# Design review: a minibinder against TsaE

The target is the tRNA threonylcarbamoyladenosine biosynthesis protein TsaE from Myxococcota.

Target sequence: MSFELDADLDEAQLRAWARTLGGQLRGGDVLLLRGAMGTGKTTFTRALAEGLGVARPERVCSPTYTICMVHRAAPEGLGLVHVDLFRLGEQQGPLSDGALGGAFEALGLEHDELPGPGRVLVVEWSELWAEPPAEHLSIEVERVSGSEHTRRVRVTGQGPRWQASAAPISEKIQ

Starting binder: MDLDEFMEYLEDAADDDDYEGFIDVFPTENGSYFVVFSFSPDDDDDEERFLAYVPEDDPDAERLLEFLRELLRRRRRRR

In silico complex, binder last:
């Protein structure tokens, strides 16, 4: 699956793409979501959680009052650390790593880099994070003028994780 | 989600009889605090966790904390 996208999608197409993407992710992956309130970021994240193999993907919801929700993995799946920076940024302005470090420490997340090896990190309102992880998939969701049901979705990868890899030689032999 | 939606979410999650839960409160340097509510299945070390940021002057702080205490007390009786 190509990780880069620039397309207009309806809701069903967005959910389908999100599920497929979730099946391609690895532990430690970071996704940064941007877009105004009500553009479908949480709908995307719930579908992503289905593809990841989160145990209870129906429990994914906007963490607006909460700033972080940690969802456990089903067997053979990946967990999800789902963050929404809006409420914290509203109170403190642009967020440094120090401002966020206390929150993650309170959650008992290990010393390893967030999200850790068995989980994926999804951050809503990521533009409020002053120095986000350099290696990430950036996902922007916007309304399309004149269309209630369509979203402009732009996806770009940063860092070597998100570059296409050559097909394995074993696939060609088999 | 707003506070009422969050409380409904937590109540729905807590109705699962296999879950064990607790609450922790962590003050910050500016008079605000984090409230962590977590629960996990009996046979699983992994936890689902929720963190709320409660500013110093949050008018809902007392209501949230009372709700969390009641929720955890009911869960303890079911274990």

All structures and binding outcomes here are computed predictions, and none comes from an experiment.

## The sheet face and the first helix

The first candidate is F26L/V36I, on the binder's first and second strands, where both original side chains rest against target A106. The pair is predicted to be harmless but no help, so the starting design remains the incumbent. L26 and I36 still meet A106, while binder F6 loses contact with target Y65. This patch appears to tolerate modest changes in hydrophobic shape.

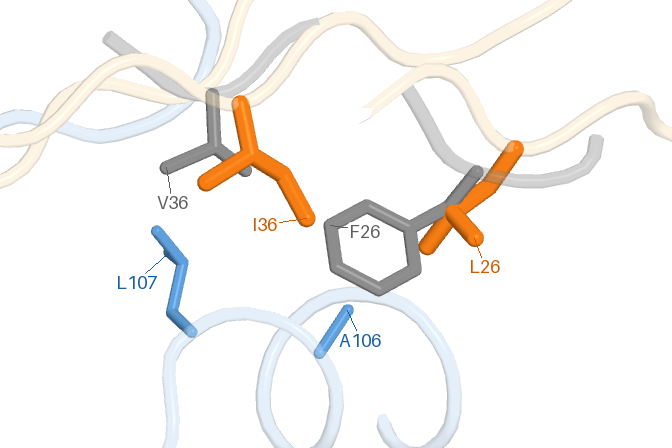
F26L/V36I beside target A106 and L107, with old side chains in gray, new ones in orange and target residues in blue. Here and below, any dashes link polar atoms that lie close in one sampled model; the description keeps to bonds found in a majority of the models.

Next comes F6Y/F50M/Y9F/N30D. In the binder's first helix, F6 lies against target Y65 and T66, and Y9 touches target R59, C61 and M69 while hydrogen bonding to the R59 backbone. On the third strand, F50 meets target M69, and loop residue N30 grazes target Q92.

The result is a predicted gain, and all four mutations are kept. Y6 and D30 retain the old contacts, M50 reaches target T66 as well as M69, and F9 has no lasting partner. Binder D2 gains a backbone hydrogen bond to target T64 and L51 settles against target C68, though M1 leaves M69. A flexible methionine may let the strand sit closer, but no mutation can be credited alone.

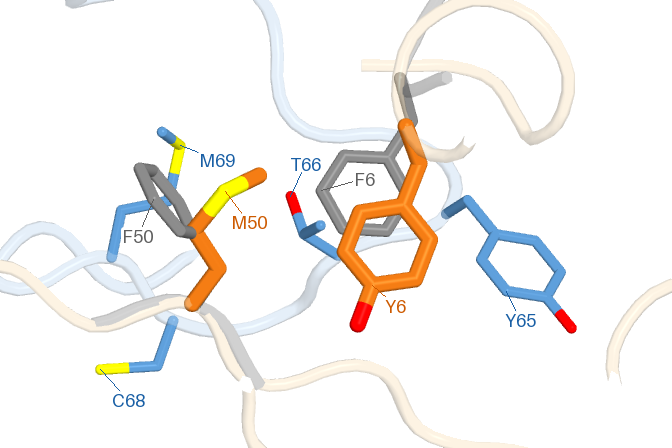
F50M and F6Y with target Y65, T66, C68 and M69.

## The third strand and its surroundings

Y19F/L51M alters a loop residue with no persistent contact and the middle of the third strand, where L51 pairs its backbone with target I67 and C68 and packs against them, A103 and L107. Expected affinity is about unchanged, and the incumbent stays. M51 reproduces the leucine's contacts, probably because it can bend into the same hydrophobic space, and F19 remains unengaged.

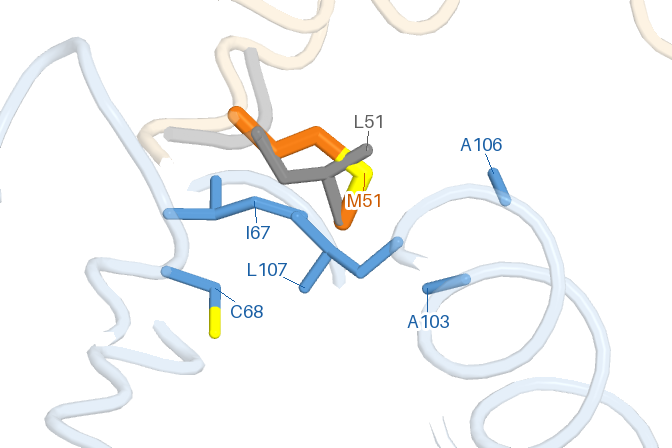
L51M among target I67, C68, A103, A106 and L107.

R49Y/V54W changes both ends of that strand. Binder R49 pairs with the backbone of target V70, lies along V70 and L107, and hydrogen bonds to the L107 backbone, close to the like charge of target R119. V54 only brushes target Y65 and R87.

This candidate is disfavored by the calculation and dropped. It yields no reliable binding pose, so there are no new contacts to interpret. Either aromatic ring could crowd the strand pairing, but that is conjecture.

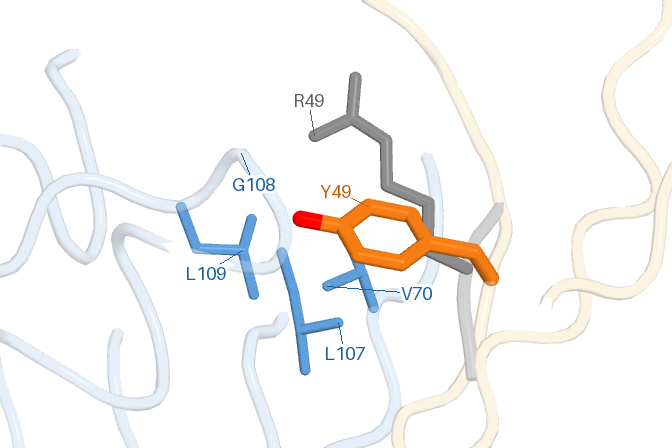
R49Y with target V70, L107, G108 and L109.

In L3F/E47A/Y53F, the original L3 leans on target Y65 from the first helix, and loop residue E47 skims target V70 and R72. Y53, on the third strand, sits against target I67, L88 and Q91, with a hydrogen bond to Q92 and a backbone one to R87.

The combination is expected to enhance affinity and becomes the incumbent. F3 stays on Y65, A47 remains peripheral, and F53 keeps everything but the Q92 bond, suggesting that the hydroxyl is dispensable. Aromatic packing between F3 and Y65 may help, although the contacts do not single out a cause.

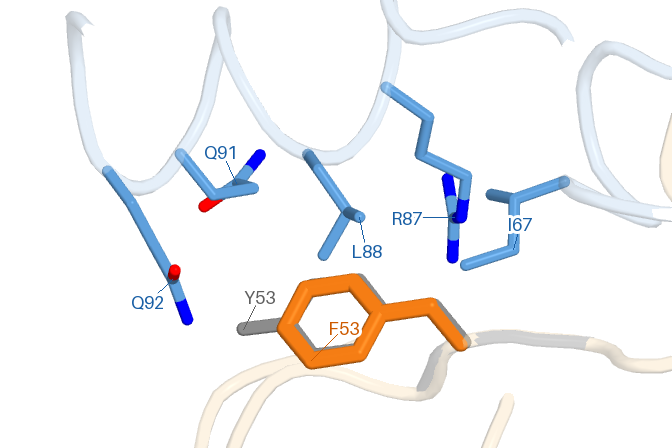
Y53F with target I67, R87, L88, Q91 and Q92.

F26W/F34M/D46L/A47V spans the sheet and the loop before the third strand. F26 touches target A106, and F34, on the second strand, touches target I67 and A103. D46 lightly contacts target R72 and R119, as A47 does V70 and R72. A large predicted loss rules the set out, and the binder can no longer be placed with confidence. Reshaping the sheet's aromatic surface may be responsible, as may removing an acid near target arginines.

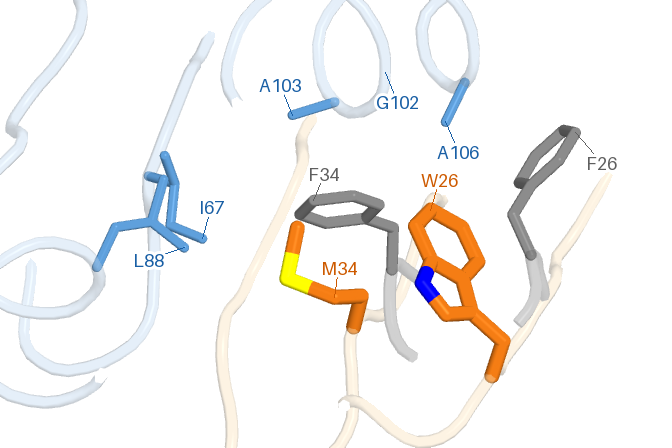
F34M and F26W with target I67, L88, G102, A103 and A106.

L51F/P55S replaces the leucine nestled among target I67, C68, A103 and L107, along with the loop proline resting on target Q91. This is expected to be a weaker binder and is set aside. F51 preserves the backbone pairing but no longer packs against I67 or A103, S55 scarcely reaches Q91, and binder F26 leaves target A106. The rigid ring may fit poorly, and losing proline may also loosen the strand's exit.

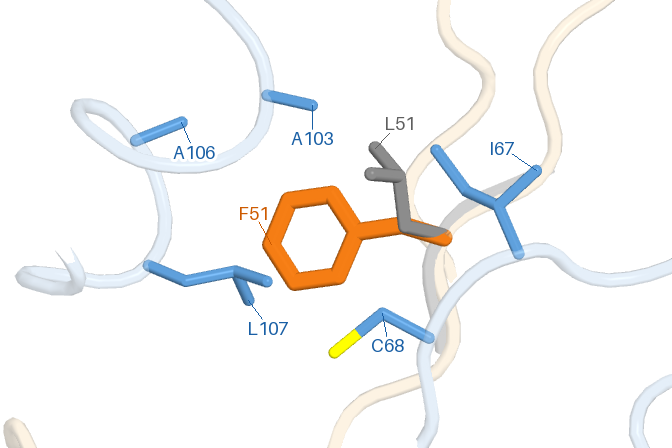
L51F among target I67, C68, A103, A106 and L107.

## The N-terminus and the hydrophobic center

M1F/F34N involves two separate patches. Binder M1 lies against target C61 and T66, with backbone hydrogen bonds to S62, T64 and Y65, while F34 covers target I67 and A103. The pair is predicted to be very harmful and is not kept. No dependable pose emerges. Asparagine would be a poor cover for a hydrophobic surface, and a ring could dislodge the N-terminus. Both candidates that replace F34 fare badly, which suggests that it matters without isolating it.

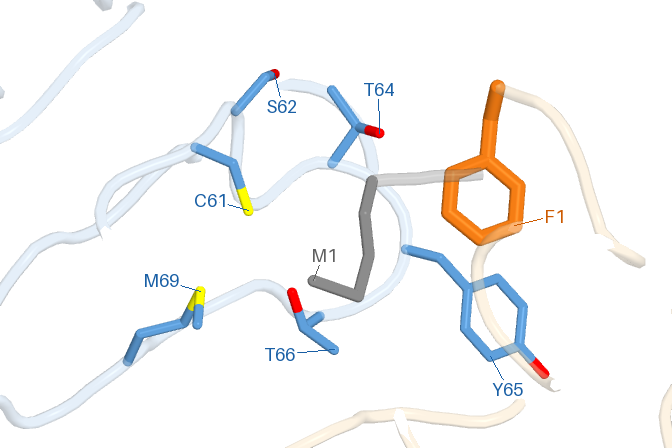
M1F, with the variant laid onto the earlier design's pose, near target C61, S62, T64, Y65, T66 and M69.

L51I/L64A returns to the leucine that contacts target I67, C68, A103 and L107, and shortens a second-helix residue at the fringe of target Y65. The mutations are expected to reduce affinity, so the incumbent stands. I51 holds the backbone pairing but misses A103, A64 stays marginal, and binder D58 loses its hydrogen bond to Y65. Leucine and methionine at position 51 reach A103, whereas phenylalanine and isoleucine do not. That contact may therefore matter, though each variant has a companion mutation.

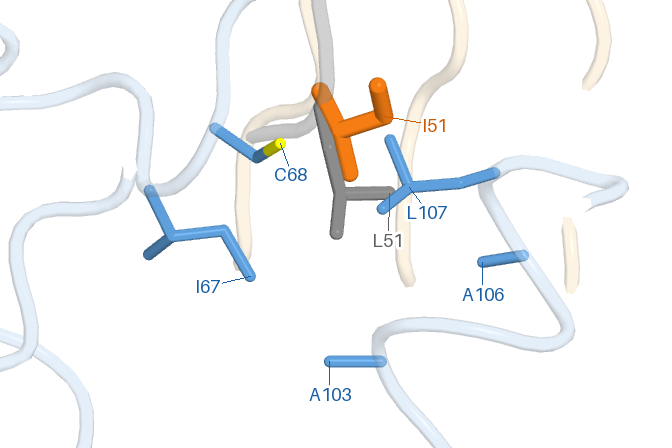
L51I among target I67, C68, A103, A106 and L107.

With M1I/F53Y, the methionine on the target's C61 to T66 loop becomes branched, and the ring against target I67, L88 and Q91 regains its hydroxyl. The outcome is a predicted loss, and neither is retained. I1 keeps the C61 contact and the T64 bond, but gives up T66 and the backbone bonds to target S62 and Y65. Y53 matches the phenylalanine's contacts without recovering target Q92. The N-terminus is the likelier cause, since branching next to the backbone can restrict hydrogen-bond geometry.

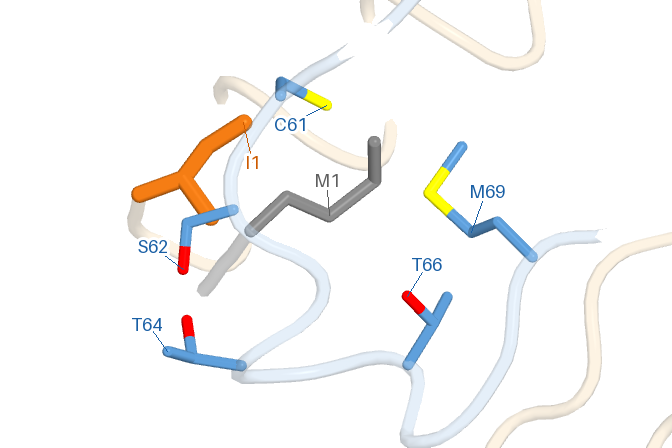
M1I with target C61, S62, T64, T66 and M69.

## The acidic loop and the target's arginines

F39E/E48D lies in the loop between the binder's second and third strands. F39 rests on target R59, while E48 forms a salt bridge with R59 and touches target H71 and R72. The pair is favored by the calculation and carried forward.

E39 now forms salt bridges with target R56 and R59. D48 does so with R56, R59 and R72, and also hydrogen bonds to the R72 backbone. Elsewhere, binder M1 adds backbone bonding to target T66 and F34 reaches target G102, while R49 loses its bond to target L107. Charge complementarity with the arginine cluster is a plausible reason, though the two acids' contributions cannot be separated.

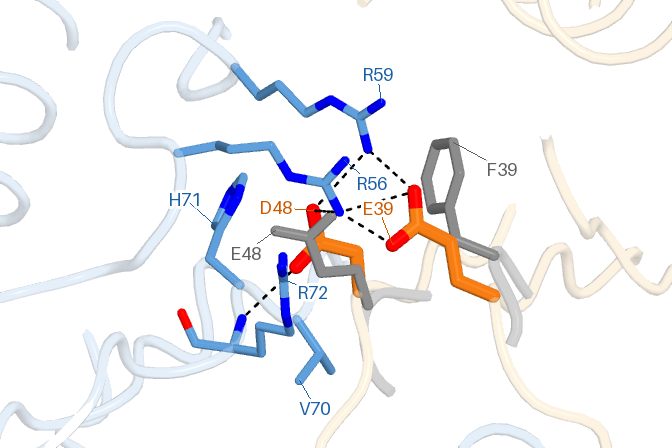
F39E/E48D with target R56, R59, V70, H71 and R72.

D43P/E70R changes a loop aspartate that touches target G108 and a second-helix glutamate with no stable target partner. It is expected to be a stronger binder and takes over as incumbent. The contacts do not explain this: P43 only grazes G108, and binder R70 stays off the interface. Proline might stiffen the loop, or the reduced negative charge might ease repulsion within this very acidic binder.

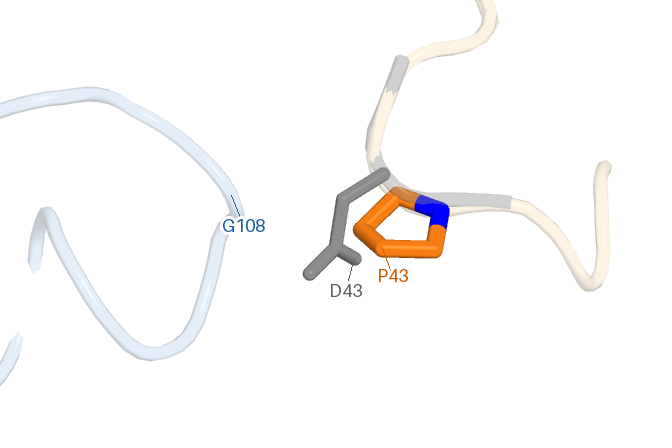
D43P beside target G108.

D18E/R49K preserves both charges. Loop residue D18 has no regular target contact, while R49 pairs with target V70 and lies along V70 and L107, near target R119. Predicted affinity hardly moves, and the incumbent is retained. E18 stays unengaged. K49 keeps the pairing and packing, bonds to the L107 backbone and avoids the close approach to R119. A long aliphatic stem, common to arginine and lysine, may be what this site needs.

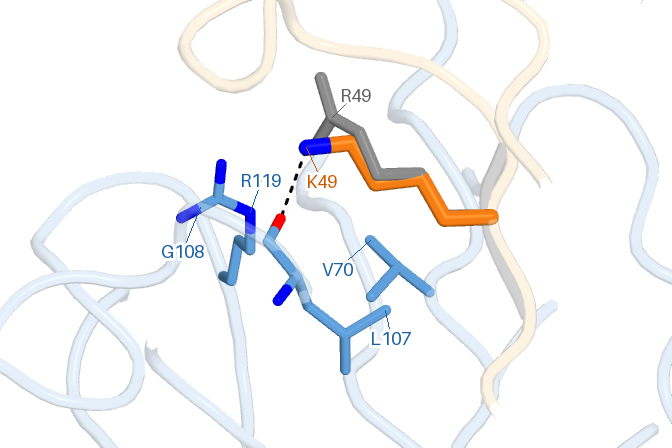
R49K with target V70, L107, G108 and R119.

## Around target Y65 and R119

A13F/A52I enlarges two alanines. A13, in the first helix, makes no sustained target contact, and A52, on the third strand, sits against target Y65. The candidate is strongly disfavored by the calculation and discarded. F13 reaches target R59, I52 still touches Y65, and binder F9 picks up target C61 and M69. However, M1 loses its backbone bonds to target Y65 and T66. Added bulk may shift the first helix, gaining side-chain contacts at the expense of the N-terminal anchor.

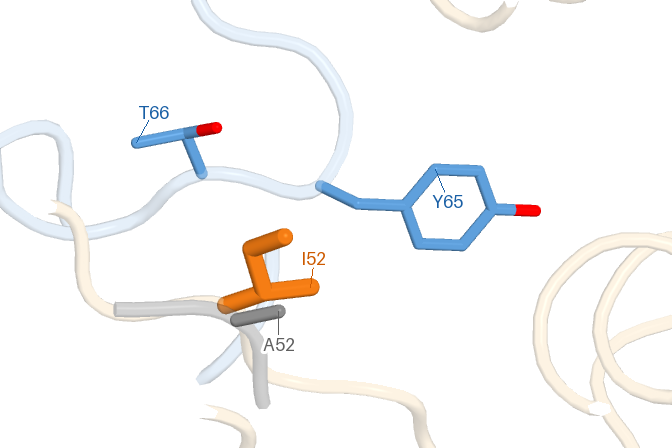
A52I beside target Y65 and T66.

D46R/A52E reverses the charge of a residue that lies against target R72 and bonds to the backbone of target A73, and puts an acid in place of the alanine on target Y65. Affinity is expected to fall sharply, and the incumbent holds.

R46 bonds to the backbone of target P117, close to the positive charge of R119. E52 touches Y65 and T66 and hydrogen bonds to T66, while binder M1 loses target C61 and its backbone bonds to S62 and Y65. Both charge repulsion and crowding of the N-terminus could contribute.

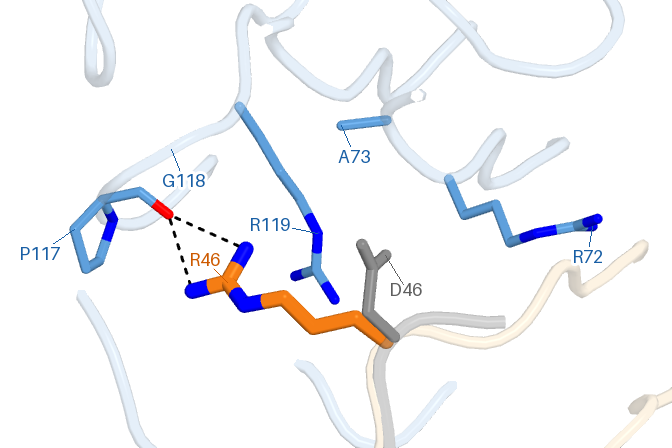
D46R with target R72, A73, P117, G118 and R119.

D46F/A47Q/R49H reworks the entry to the third strand. Beforehand, D46 engages target R72 and A73, A47 skims target V70 and R72, and R49 runs along target V70 and L107. The predicted loss is large, and the set is dropped.

F46 packs among target V70, L107, L109, L114 and R119, Q47 meets R72, and H49 preserves the pairing and packing. Yet binder M1 and D2 lose backbone bonds to target T66 and T64, respectively. The new hydrophobic contacts may pull the binder out of alignment, and losing the acid beside R72 may add to the cost.

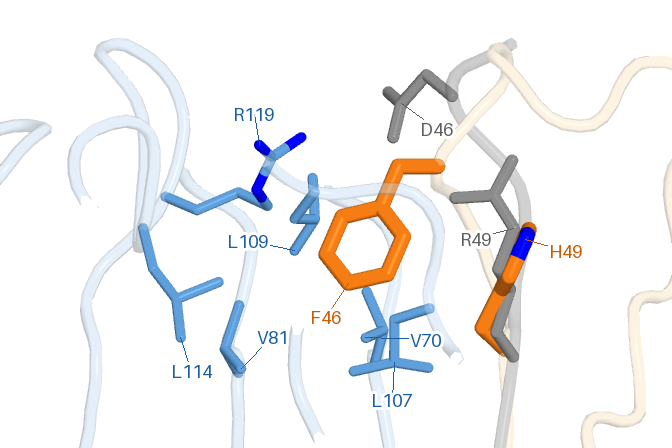
D46F and R49H, with the old binder laid onto the new pose, near target V70, L107, L109, L114 and R119.

A13F/E66A changes one residue in each binder helix, neither in steady contact with the target. It is expected to be a much weaker binder and is not adopted. A66 stays away from the target, while F13 again meets target R59. Binder Y6 and F9 gain contacts, but M1 loses its backbone pairing with target S62, Y65 and T66. The resemblance to A13F/A52I points toward F13 disturbing the N-terminus, although A13F is never tested alone.

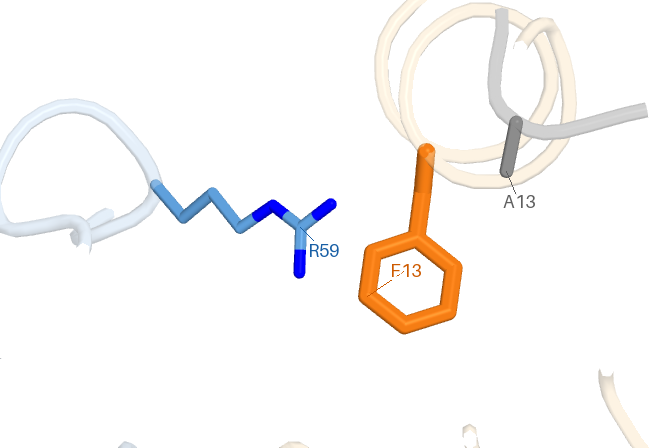
A13F beside target R59, with the old binder laid onto the new pose.

## The whole interface

The best design is the incumbent established by D43P/E70R. It carries L3F/F6Y/Y9F/N30D/F39E/D43P/E47A/E48D/F50M/Y53F/E70R, has a confidently modelled interface, and is expected to be a far stronger binder than the starting design.

Final binder: MDFDEYMEFLEDAADDDDYEGFIDVFPTEDGSYFVVFSESPDPDDDADRMLAFVPEDDPDAERLLEFLRRLLRRRRRRR

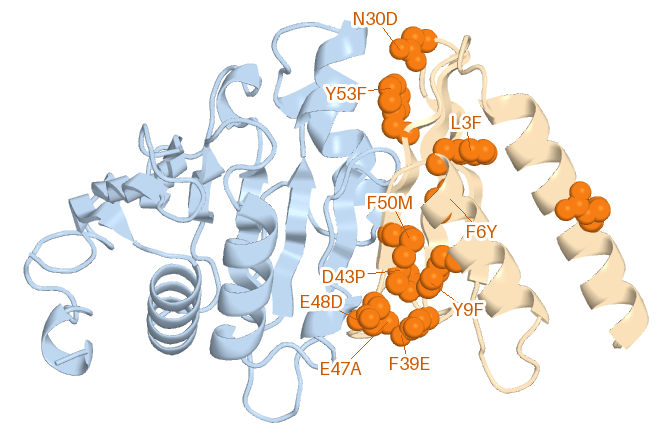
The final complex, with the target in pale blue, the binder in pale orange and side chains that differ from the start as orange spheres.

The predictions favor a binder strand that pairs with target I67, C68 and V70 through positions 51 and 49. Leucine or methionine suits 51, reaching target A103, and arginine or lysine suits 49. Alongside them, the favored design has methionine at 50, a small alanine at 52, and phenylalanine at 53 against target I67, L88 and Q91. Over the target helix from G102 to L107, the calculations support keeping binder F34, with some freedom among hydrophobic residues at 26 and 36.

On one flank, they favor an unbranched M1 whose backbone bonds to the target's S62 to T66 loop, with aromatic residues at binder positions 3 and 6 against target Y65. On the other, they favor acids at binder positions 39, 46 and 48, facing target R56, R59 and R72.

Because every candidate combines mutations, the cautions for single positions are inferences. The predictions argue against bulk at binder positions 13 and 52, phenylalanine or isoleucine at 1 and 51, and hydrophobic or positive residues at 46. Above all, they disfavor gaining side-chain contacts at the price of M1's backbone hydrogen bonds.